# Fitting a helical minibinder to a GRF-like zinc ribbon protein

How can one small protein complement both greasy side chains and charged, polar loops? This site, on a GRF-like zinc ribbon domain-containing protein from leotiomyceta, presents them side by side. Covering nonpolar surface is generally favorable, but polar groups that lose their water need new partners.

The target sequence: MSVSFDSSGVRSERTLAPPPEEPPSCYRCGGVSELSVTRSSNRNGNAGRPFYKCRSCGKFLVFNDNRGNDPTNPECNCGSSSKRQVSGRSKTVAGRLHYVCRLGTCDFFSPCRDENGVDSVVNMDFVEKLSQLSFI

The starting binder, 68 residues with three helices: QQKLTPAEIVNAANAPNTEEGKKLRKKAAKAAAKMFKKIFKKFKPSPEIQRIYRREFRNRFGMPLPPQ

This is the structural model for those sequences.
């Protein structure tokens, strides 16, 4: 459940699950991760997003934000609700929604599909518009 | 007819859960809803995609996207 605190410590009714509380260890090589920021020239809706990558091997681990962190998402291998993401323009099918590990601790991947088993795909211009509001 | 900017809307969604923060969030939610509806009208996403992002709106602002 996504939460924020006020000066009284009262939890908010907002329900997005939190990003990792600490930099995750790299699940590929065991190294420490470091925080970086997606360049402003990004055209996949990720400009300015903070993310963790492995300092040693450079492996991208996870975006450090609550975008797509619906608590009802499928559980990742780590036992926590996953993070919904959108495939970028460089992928075979751009705009495919999918789920990844919310904590950056494993390589969980699951396609987002509707009730008929059809892949959920969005227009990349729609992605750019919604990303202005920190959705997608 | 000036409106909140996207950046102002995002900051307001993250406001602390004080009385002032809740009021700011309500204002931002109304502004965001107008932008969502305009985007949905332009791109006409599938019902499944609309369900996903209506739910994201609710999860972020703590209130549902109002109907048209």
């Amino acid at each position: 459940m996504s939460v924020s605190f006020d000066s009284s410590g009262v939890r908010s009714e907002r329900t997005l699950a939190p990003p990792p509380e600490e930099p995750p260890s790299c699940y590929r090589c065991g190294g420490v991760s470091e925080l970086s920021v997606t360049r402003s020239s990004n055209r996949n809706g990720n400009a300015g997003r903070p993310f963790y990558k492995c300092r040693s091997c450079g492996k991208f681990l996870v975006f450090n934000d609550n975008r797509g962190n619906d608590p009802t998402n499928p559980e990742c291998n780590c036992g926590s609700s996953s993070k919904r993401q959108v495939s970028g323009r460089s992928k075979t099918v751009a705009g495919r929604l999918h789920y990844v590990c919310r904590l950056g601790t494993c390589d969980f991947f699951s396609p987002c599909r509707d009730e008929n088993g059809v892949d959920s795909v969005v227009n990349m211009d729609f992605v750019e518009k919604l990303s202005q509001l920190s959705f997608i | 007819q000036q409106k909140l900017t996207p950046a102002e809307i995002v900051n307001a969604a993250n406001a602390p859960n004080t009385e002032e923060g809740k009021k700011l969030r309500k204002k931002a939610a109304k502004a965001a809803a107008k932008m969502f509806k305009k985007i949905f009208k332009k791109f006409k996403p599938s019902p499944e995609i609309q369900r996903i992002y209506r739910r994201e709106f609710r999860n972020r602002f703590g209130m549902p996207l109002p109907p048209q």

Nothing here is measured: structures and binding effects alike are computational predictions. Each trial edits the template, meaning the best binder so far, and is compared with it.

## 1. F57D

Binder F57, in helix 3, only grazes target F135. F57D is predicted to make binding much weaker. D57 forms a salt bridge with target R96, but the binder now docks differently. A carboxylate probably fits poorly beside F135 in the original arrangement. The template stays.

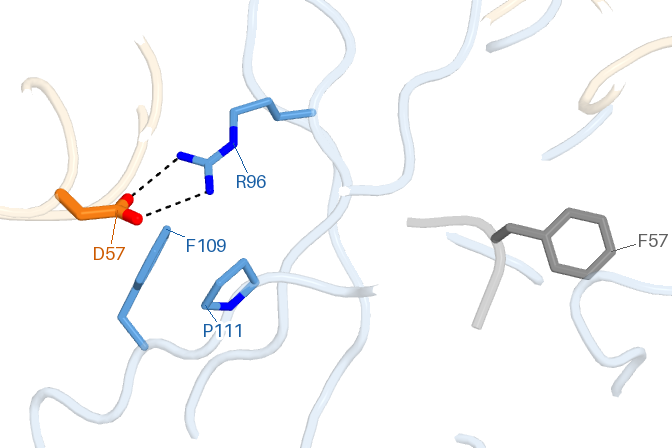
F57D, with the old binder laid onto the new pose, showing the old side chain in gray, the new in orange, and target R96, F109 and P111 in blue. Each close-up shows one of several predicted models, with close polar atoms joined by dashes; the text follows the consensus of the predictions, so the two can differ.

## 2. F57L and N59H

Consider F57L with N59H. Binder F57 lies at the edge of target F135, while N59, also in helix 3, hydrogen-bonds to target T15 and D70 and touches L16. Relative to the template, predicted affinity is lowered.

The binder shifts, and L57 has no lasting contact. H59 bonds to the backbone of target E13 and meets P71 and T72. This may be a poor trade for the asparagine's bonds, though either edit could be responsible.

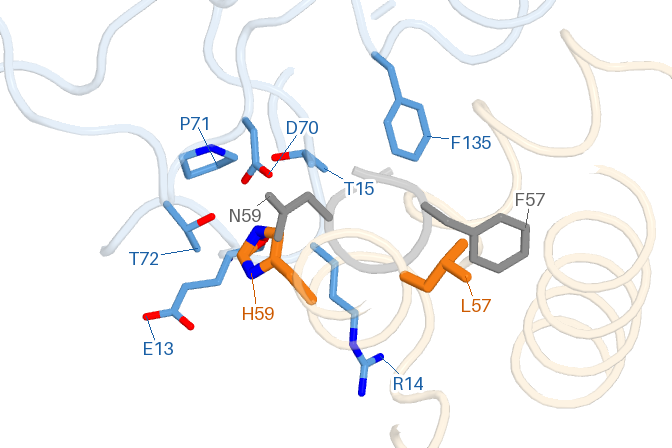
N59H and F57L with target E13, R14, T15, D70, P71, T72 and F135.

## 3. R25K and E56M

Binder R25, in helix 2, rests against the similarly charged target R14. Binder E56, in helix 3, forms a salt bridge with target R84, hydrogen-bonds to the G68 backbone and touches F135. With R25K and E56M, the binder is expected to hold the target far less firmly.

No reliable bound arrangement emerges. Lysine keeps its position's charge, whereas methionine cannot replace the carboxylate's polar bonds, so E56M is the likelier cause.

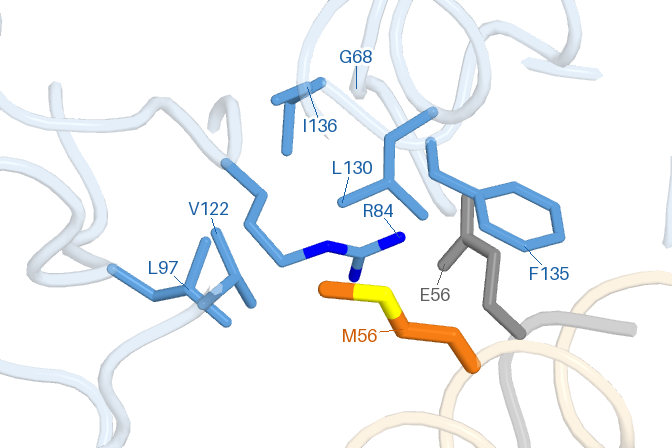
E56M among target residues including G68, R84 and F135.

## 4. N59Y

Binder N59 hydrogen-bonds to target T15 and D70 and lies against T15 and L16. N59Y makes predicted binding stronger.

Y59 gives up those bonds but lies across target R14, T15, L16, D70 and P71. Binder A13 and A15 lose backbone bonds to target R14, and binder R25 no longer holds its like charge near that residue. Broad ring contact plausibly outweighs bonds that water could also supply. N59Y joins the template.

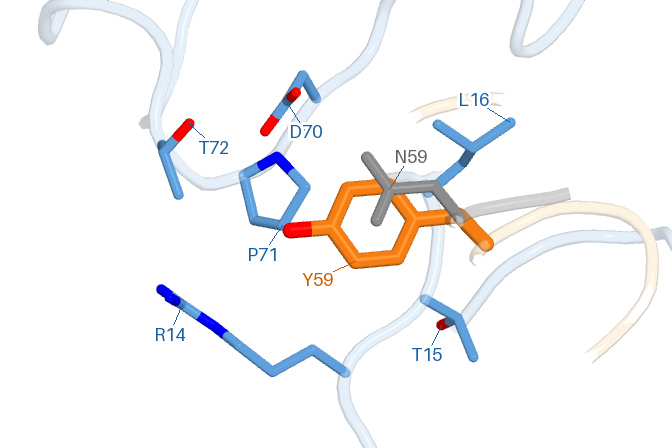
N59Y with target R14, T15, L16, D70, P71 and T72.

## 5. F43L and Y59F

Consider F43L with Y59F. Binder F43, in helix 2, touches target N123, D125 and F126, while Y59 spans the target loops around T15 and D70. Computed affinity falls below the template's.

F59 keeps the tyrosine's neighbors, but L43 no longer reaches target N123, and binder R60 loses its hydrogen bond to target N66. The smaller leucine, the missing hydroxyl or both may matter.

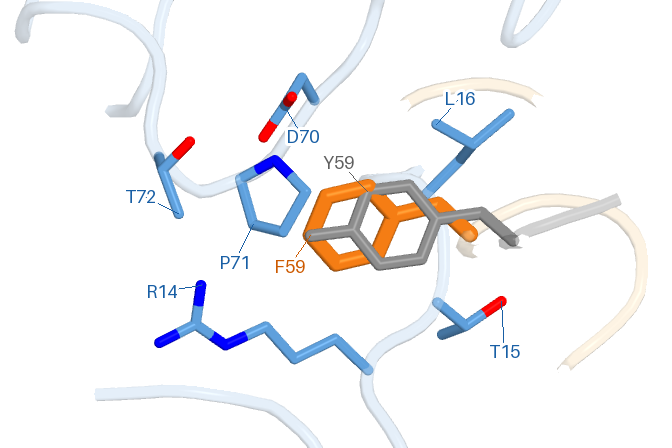
Y59F with target R14, T15, L16, D70, P71 and T72.

## 6. P6I and F40K

Binder P6, in helix 1, meets target Q132, and F40, in helix 2, leans on target F126. With P6I and F40K, the modelled binder holds the target much less firmly.

I6 still touches Q132, but K40 finds no stable partner. The binder shifts, and its F36 leaves target L130 and L133. Putting a charge among nonpolar side chains is a plausible cause, although P6I may contribute.

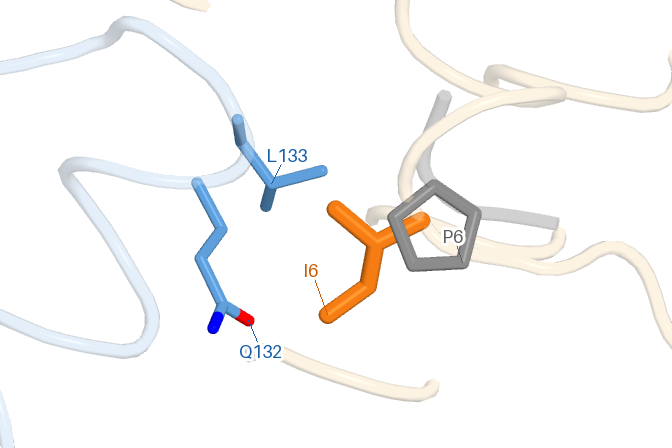
P6I beside target Q132 and L133.

## 7. E56Q and Y59N

Binder E56 pairs with target R84 and the G68 backbone, and Y59 covers the neighboring loops. Together, E56Q and Y59N are predicted to make binding much weaker.

In a shifted complex, Q56 hydrogen-bonds to R84 but lacks the salt bridge and the G68 bond. N59 makes no persistent contact, so restoring a residue need not restore its interactions. Undoing N59Y probably explains some of the loss, and neutralizing position 56 may add to it.

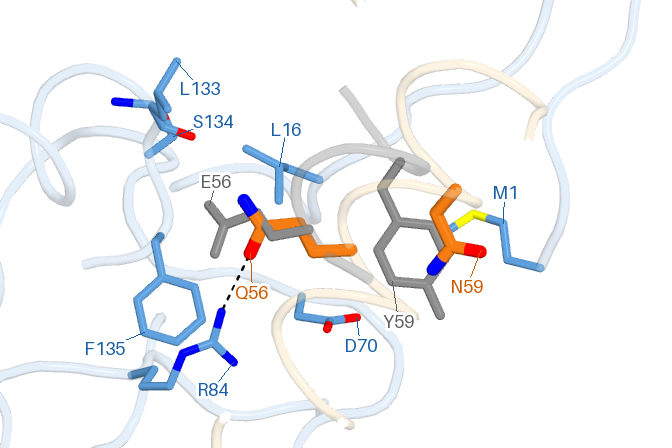
E56Q and Y59N among target residues including L16, D70, R84 and F135.

## 8. M35E and F36L

Consider M35E with F36L, both in helix 2. Binder M35 touches target L133, and F36 touches target L130, L133 and F135. Relative to the template, predicted affinity is raised.

E35 still meets L133, while L36 keeps only F135. Binder Y53 gains contact with target F135 and leaves R84, and binder R60 loses F135. The smaller leucine may let its neighbors settle differently, but the contacts offer no clear explanation, and neither edit is tested alone. Both join N59Y in the template.

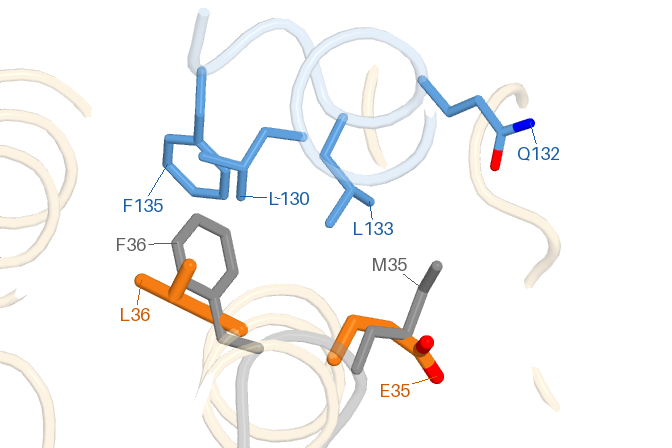
F36L and M35E with target L130, Q132, L133 and F135.

## 9. E56L

Binder E56 touches target L16 and F135 besides bonding to R84 and the G68 backbone. With E56L, the binder is predicted to hold the target far less firmly.

L56 retains only F135, and binder R60 loses target L16 and N66. This lone edit is the clearest evidence about position 56: nonpolar contact apparently cannot replace a carboxylate that serves both an arginine and a backbone group.

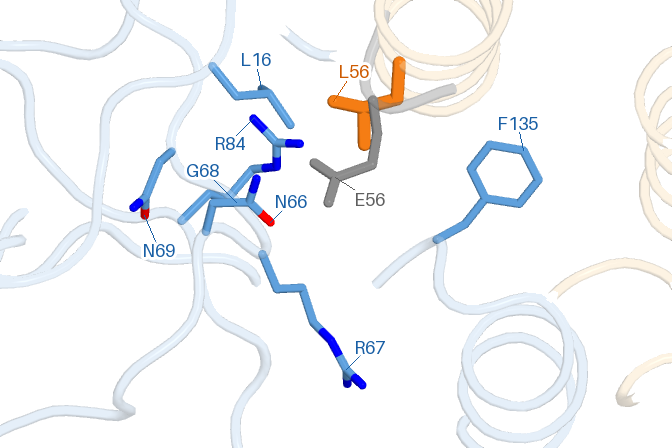
E56L with target L16, N66, R67, G68, N69, R84 and F135.

## 10. I39Y

Binder I39, in helix 2, nestles against target F126, K129 and L130. I39Y makes computed binding much weaker.

Y39 keeps F126 and L130 but loses K129, and binder I49 separates from target F126. The long ring may be too bulky for this spot, disturbing the side chains around it.

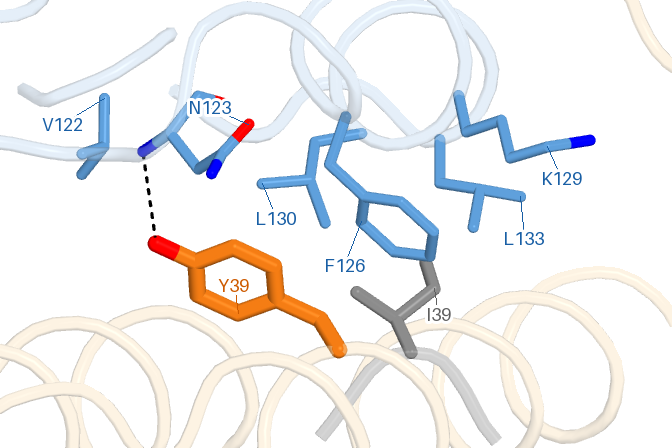
I39Y with target V122, N123, F126, K129, L130 and L133.

## 11. F40E

Consider F40E, which replaces a binder ring resting on target F126. Relative to the template, expected affinity is lowered.

E40 makes no lasting contact. Binder E56 gains a bond to the backbone of target I136, but binder E35, Y53 and E56 lose target L133, I136 and L16, respectively. Neither lysine nor glutamate engages F126, suggesting that position 40 needs nonpolar surface more than either charge.

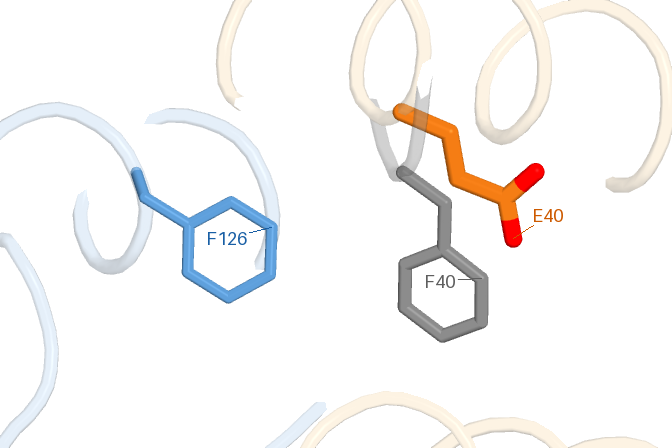
F40E beside target F126.

## 12. Y53D and Y59R

Binder Y53, in helix 3, contacts target F126, L130, F135 and I136. Binder Y59 covers target R14 to L16 and D70 to T72. With Y53D and Y59R, the predicted hold on the target is far looser.

The binder cannot be placed with confidence, so its new contacts are unknown. Burying aspartate among nonpolar residues is probably costly, and arginine may be a poor substitute for the ring at 59.

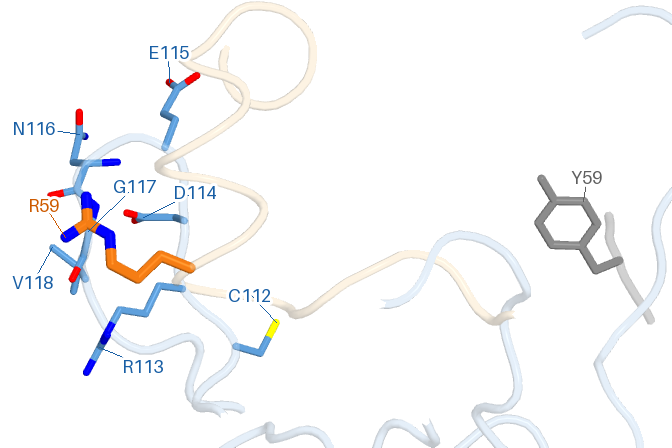
Y59R, with the variant laid onto the earlier design's pose, and target residues C112 through V118.

## 13. L36P and R60K

Binder L36 touches target F135. Binder R60, in helix 3, lies against target L16 and hydrogen-bonds to N66 and the S134 backbone. L36P with R60K makes modelled binding much weaker.

No dependable complex is found. Proline may distort helix 2, and lysine lacks arginine's broad fan of hydrogen-bond donors. The two effects cannot be separated here.

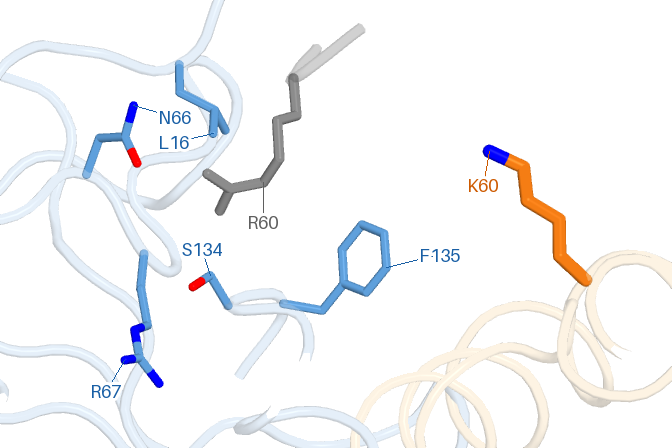
R60K, with the variant laid onto the earlier design's pose, and target L16, N66, R67, S134 and F135.

## 14. V10F and I39E

Consider V10F with I39E. Binder V10, in helix 1, touches target L133, and I39 meets target F126, K129 and L130. Predicted affinity drops far below the template's.

F10 contacts target S134 instead, while E39 keeps the isoleucine's neighbors without forming a salt bridge to K129. Binder I9, I49 and Y53 lose target L133, F126 and F135, respectively. Added bulk at 10 or partly buried charge at 39 could loosen this packing.

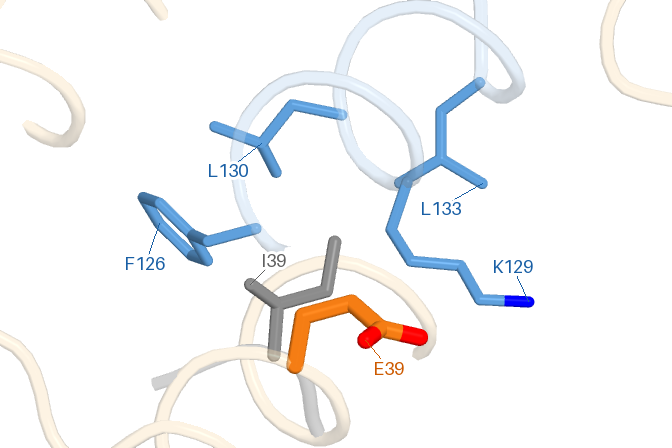
I39E with target F126, K129, L130 and L133.

## 15. E56N and Y59H

Binder E56 bonds to target R84 and G68, and Y59 reaches the target loops around T15 and D70. With E56N and Y59H, the binder is expected to hold on much less firmly.

N56 hydrogen-bonds to target R84 and the F135 backbone, and H59 touches only target T15 and L16. The binder shifts, gaining a salt bridge from its E35 to target K129 while its F40 leaves target F126. The new bonds seemingly cannot repay the lost charge pair and packing.

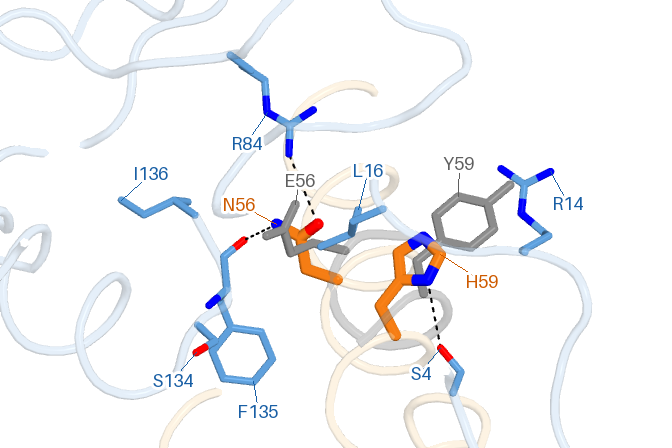
Y59H and E56N among target residues including R14, L16, R84 and F135.

## 16. A32G and Y53N

Binder A32, in helix 2, touches target F135, and Y53 sits among target F126, L130, F135 and I136. A32G with Y53N is predicted to make binding much weaker.

The bound arrangement becomes uncertain. Glycine tends to destabilize helices, and asparagine, like aspartate earlier, is probably too small and polar to replace Y53. Neither change at 53 is tested alone, however.

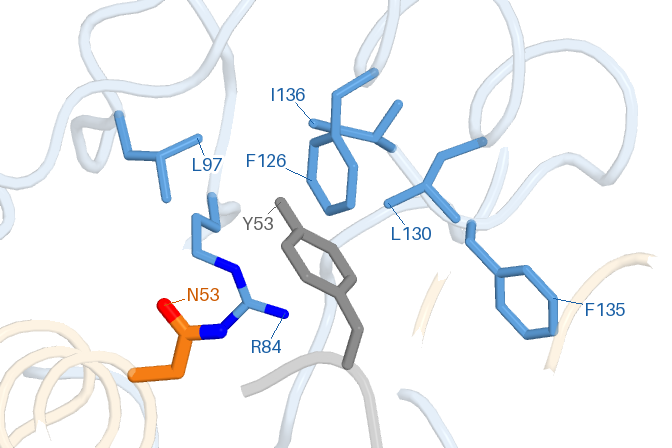
Y53N, with the variant laid onto the earlier design's pose, and target R84, L97, F126, L130, F135 and I136.

## 17. P6Y and Y59W

Consider P6Y with Y59W. Binder P6 meets target Q132, and Y59 covers target R14 to L16 and D70 to T72. Relative to the template, computed affinity is lowered.

Y6 adds target L133, which binder E35 loses. W59 hydrogen-bonds to target D70 but no longer touches R14 or T72. The larger ring may match these loops less well, though P6Y could also be responsible.

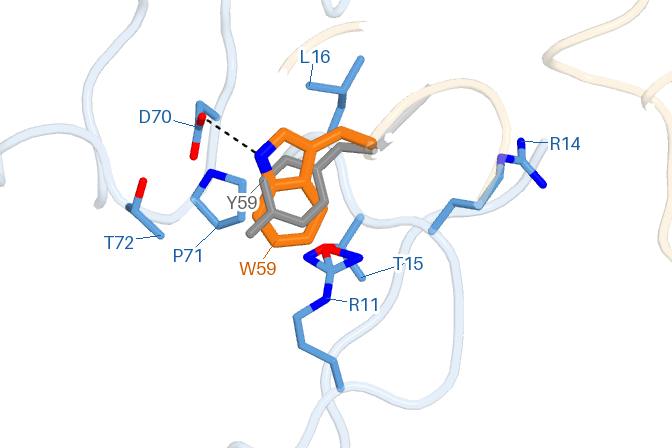
Y59W with target R11, R14, T15, L16, D70, P71 and T72.

## The resulting design

The best design is the template from trial 8, carrying M35E, F36L and N59Y. It is predicted to bind much more strongly than the starting binder, with a confidently modelled interface.

Its sequence: QQKLTPAEIVNAANAPNTEEGKKLRKKAAKAAAKELKKIFKKFKPSPEIQRIYRREFRYRFGMPLPPQ

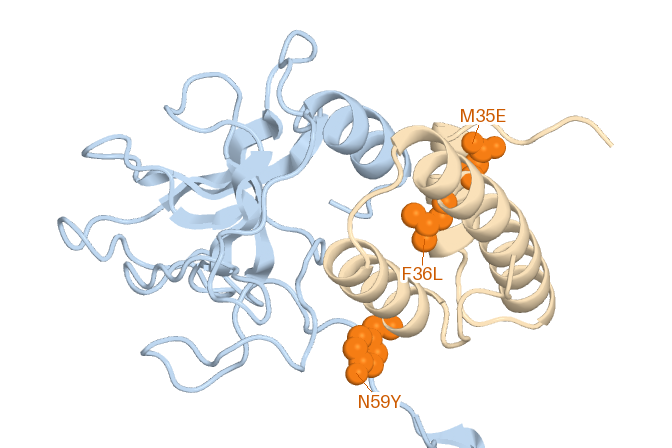
The whole final complex, with the target pale blue, the binder pale orange, and the side chains changed by M35E, F36L and N59Y as orange spheres.

## What this target wants

The predictions favor nonpolar cover for target F126, L130, L133 and F135: a compact branched side chain at binder position 39 and aromatic rings at 40, 53 and 57, supported by binder I9, V10, F43, I49 and F61. Glutamate at 35 and leucine at 36 are favored as a pair.

Along the polar loops, they favor binder E56 for target R84 and the G68 backbone, and binder Y59 across the loops bearing target T15 and D70. Binder R55 pairs with target D70, and binder R60 bonds to target N66 and S134, although neither arginine's contribution is isolated.

The predictions argue against removing the carboxylate at 56, enlarging 39 to tyrosine, or placing an acid at 40 or 57. Paired edits also caution, less directly, against lysine at 40, glutamate at 39, small polar residues at 53, and proline or glycine within helix 2.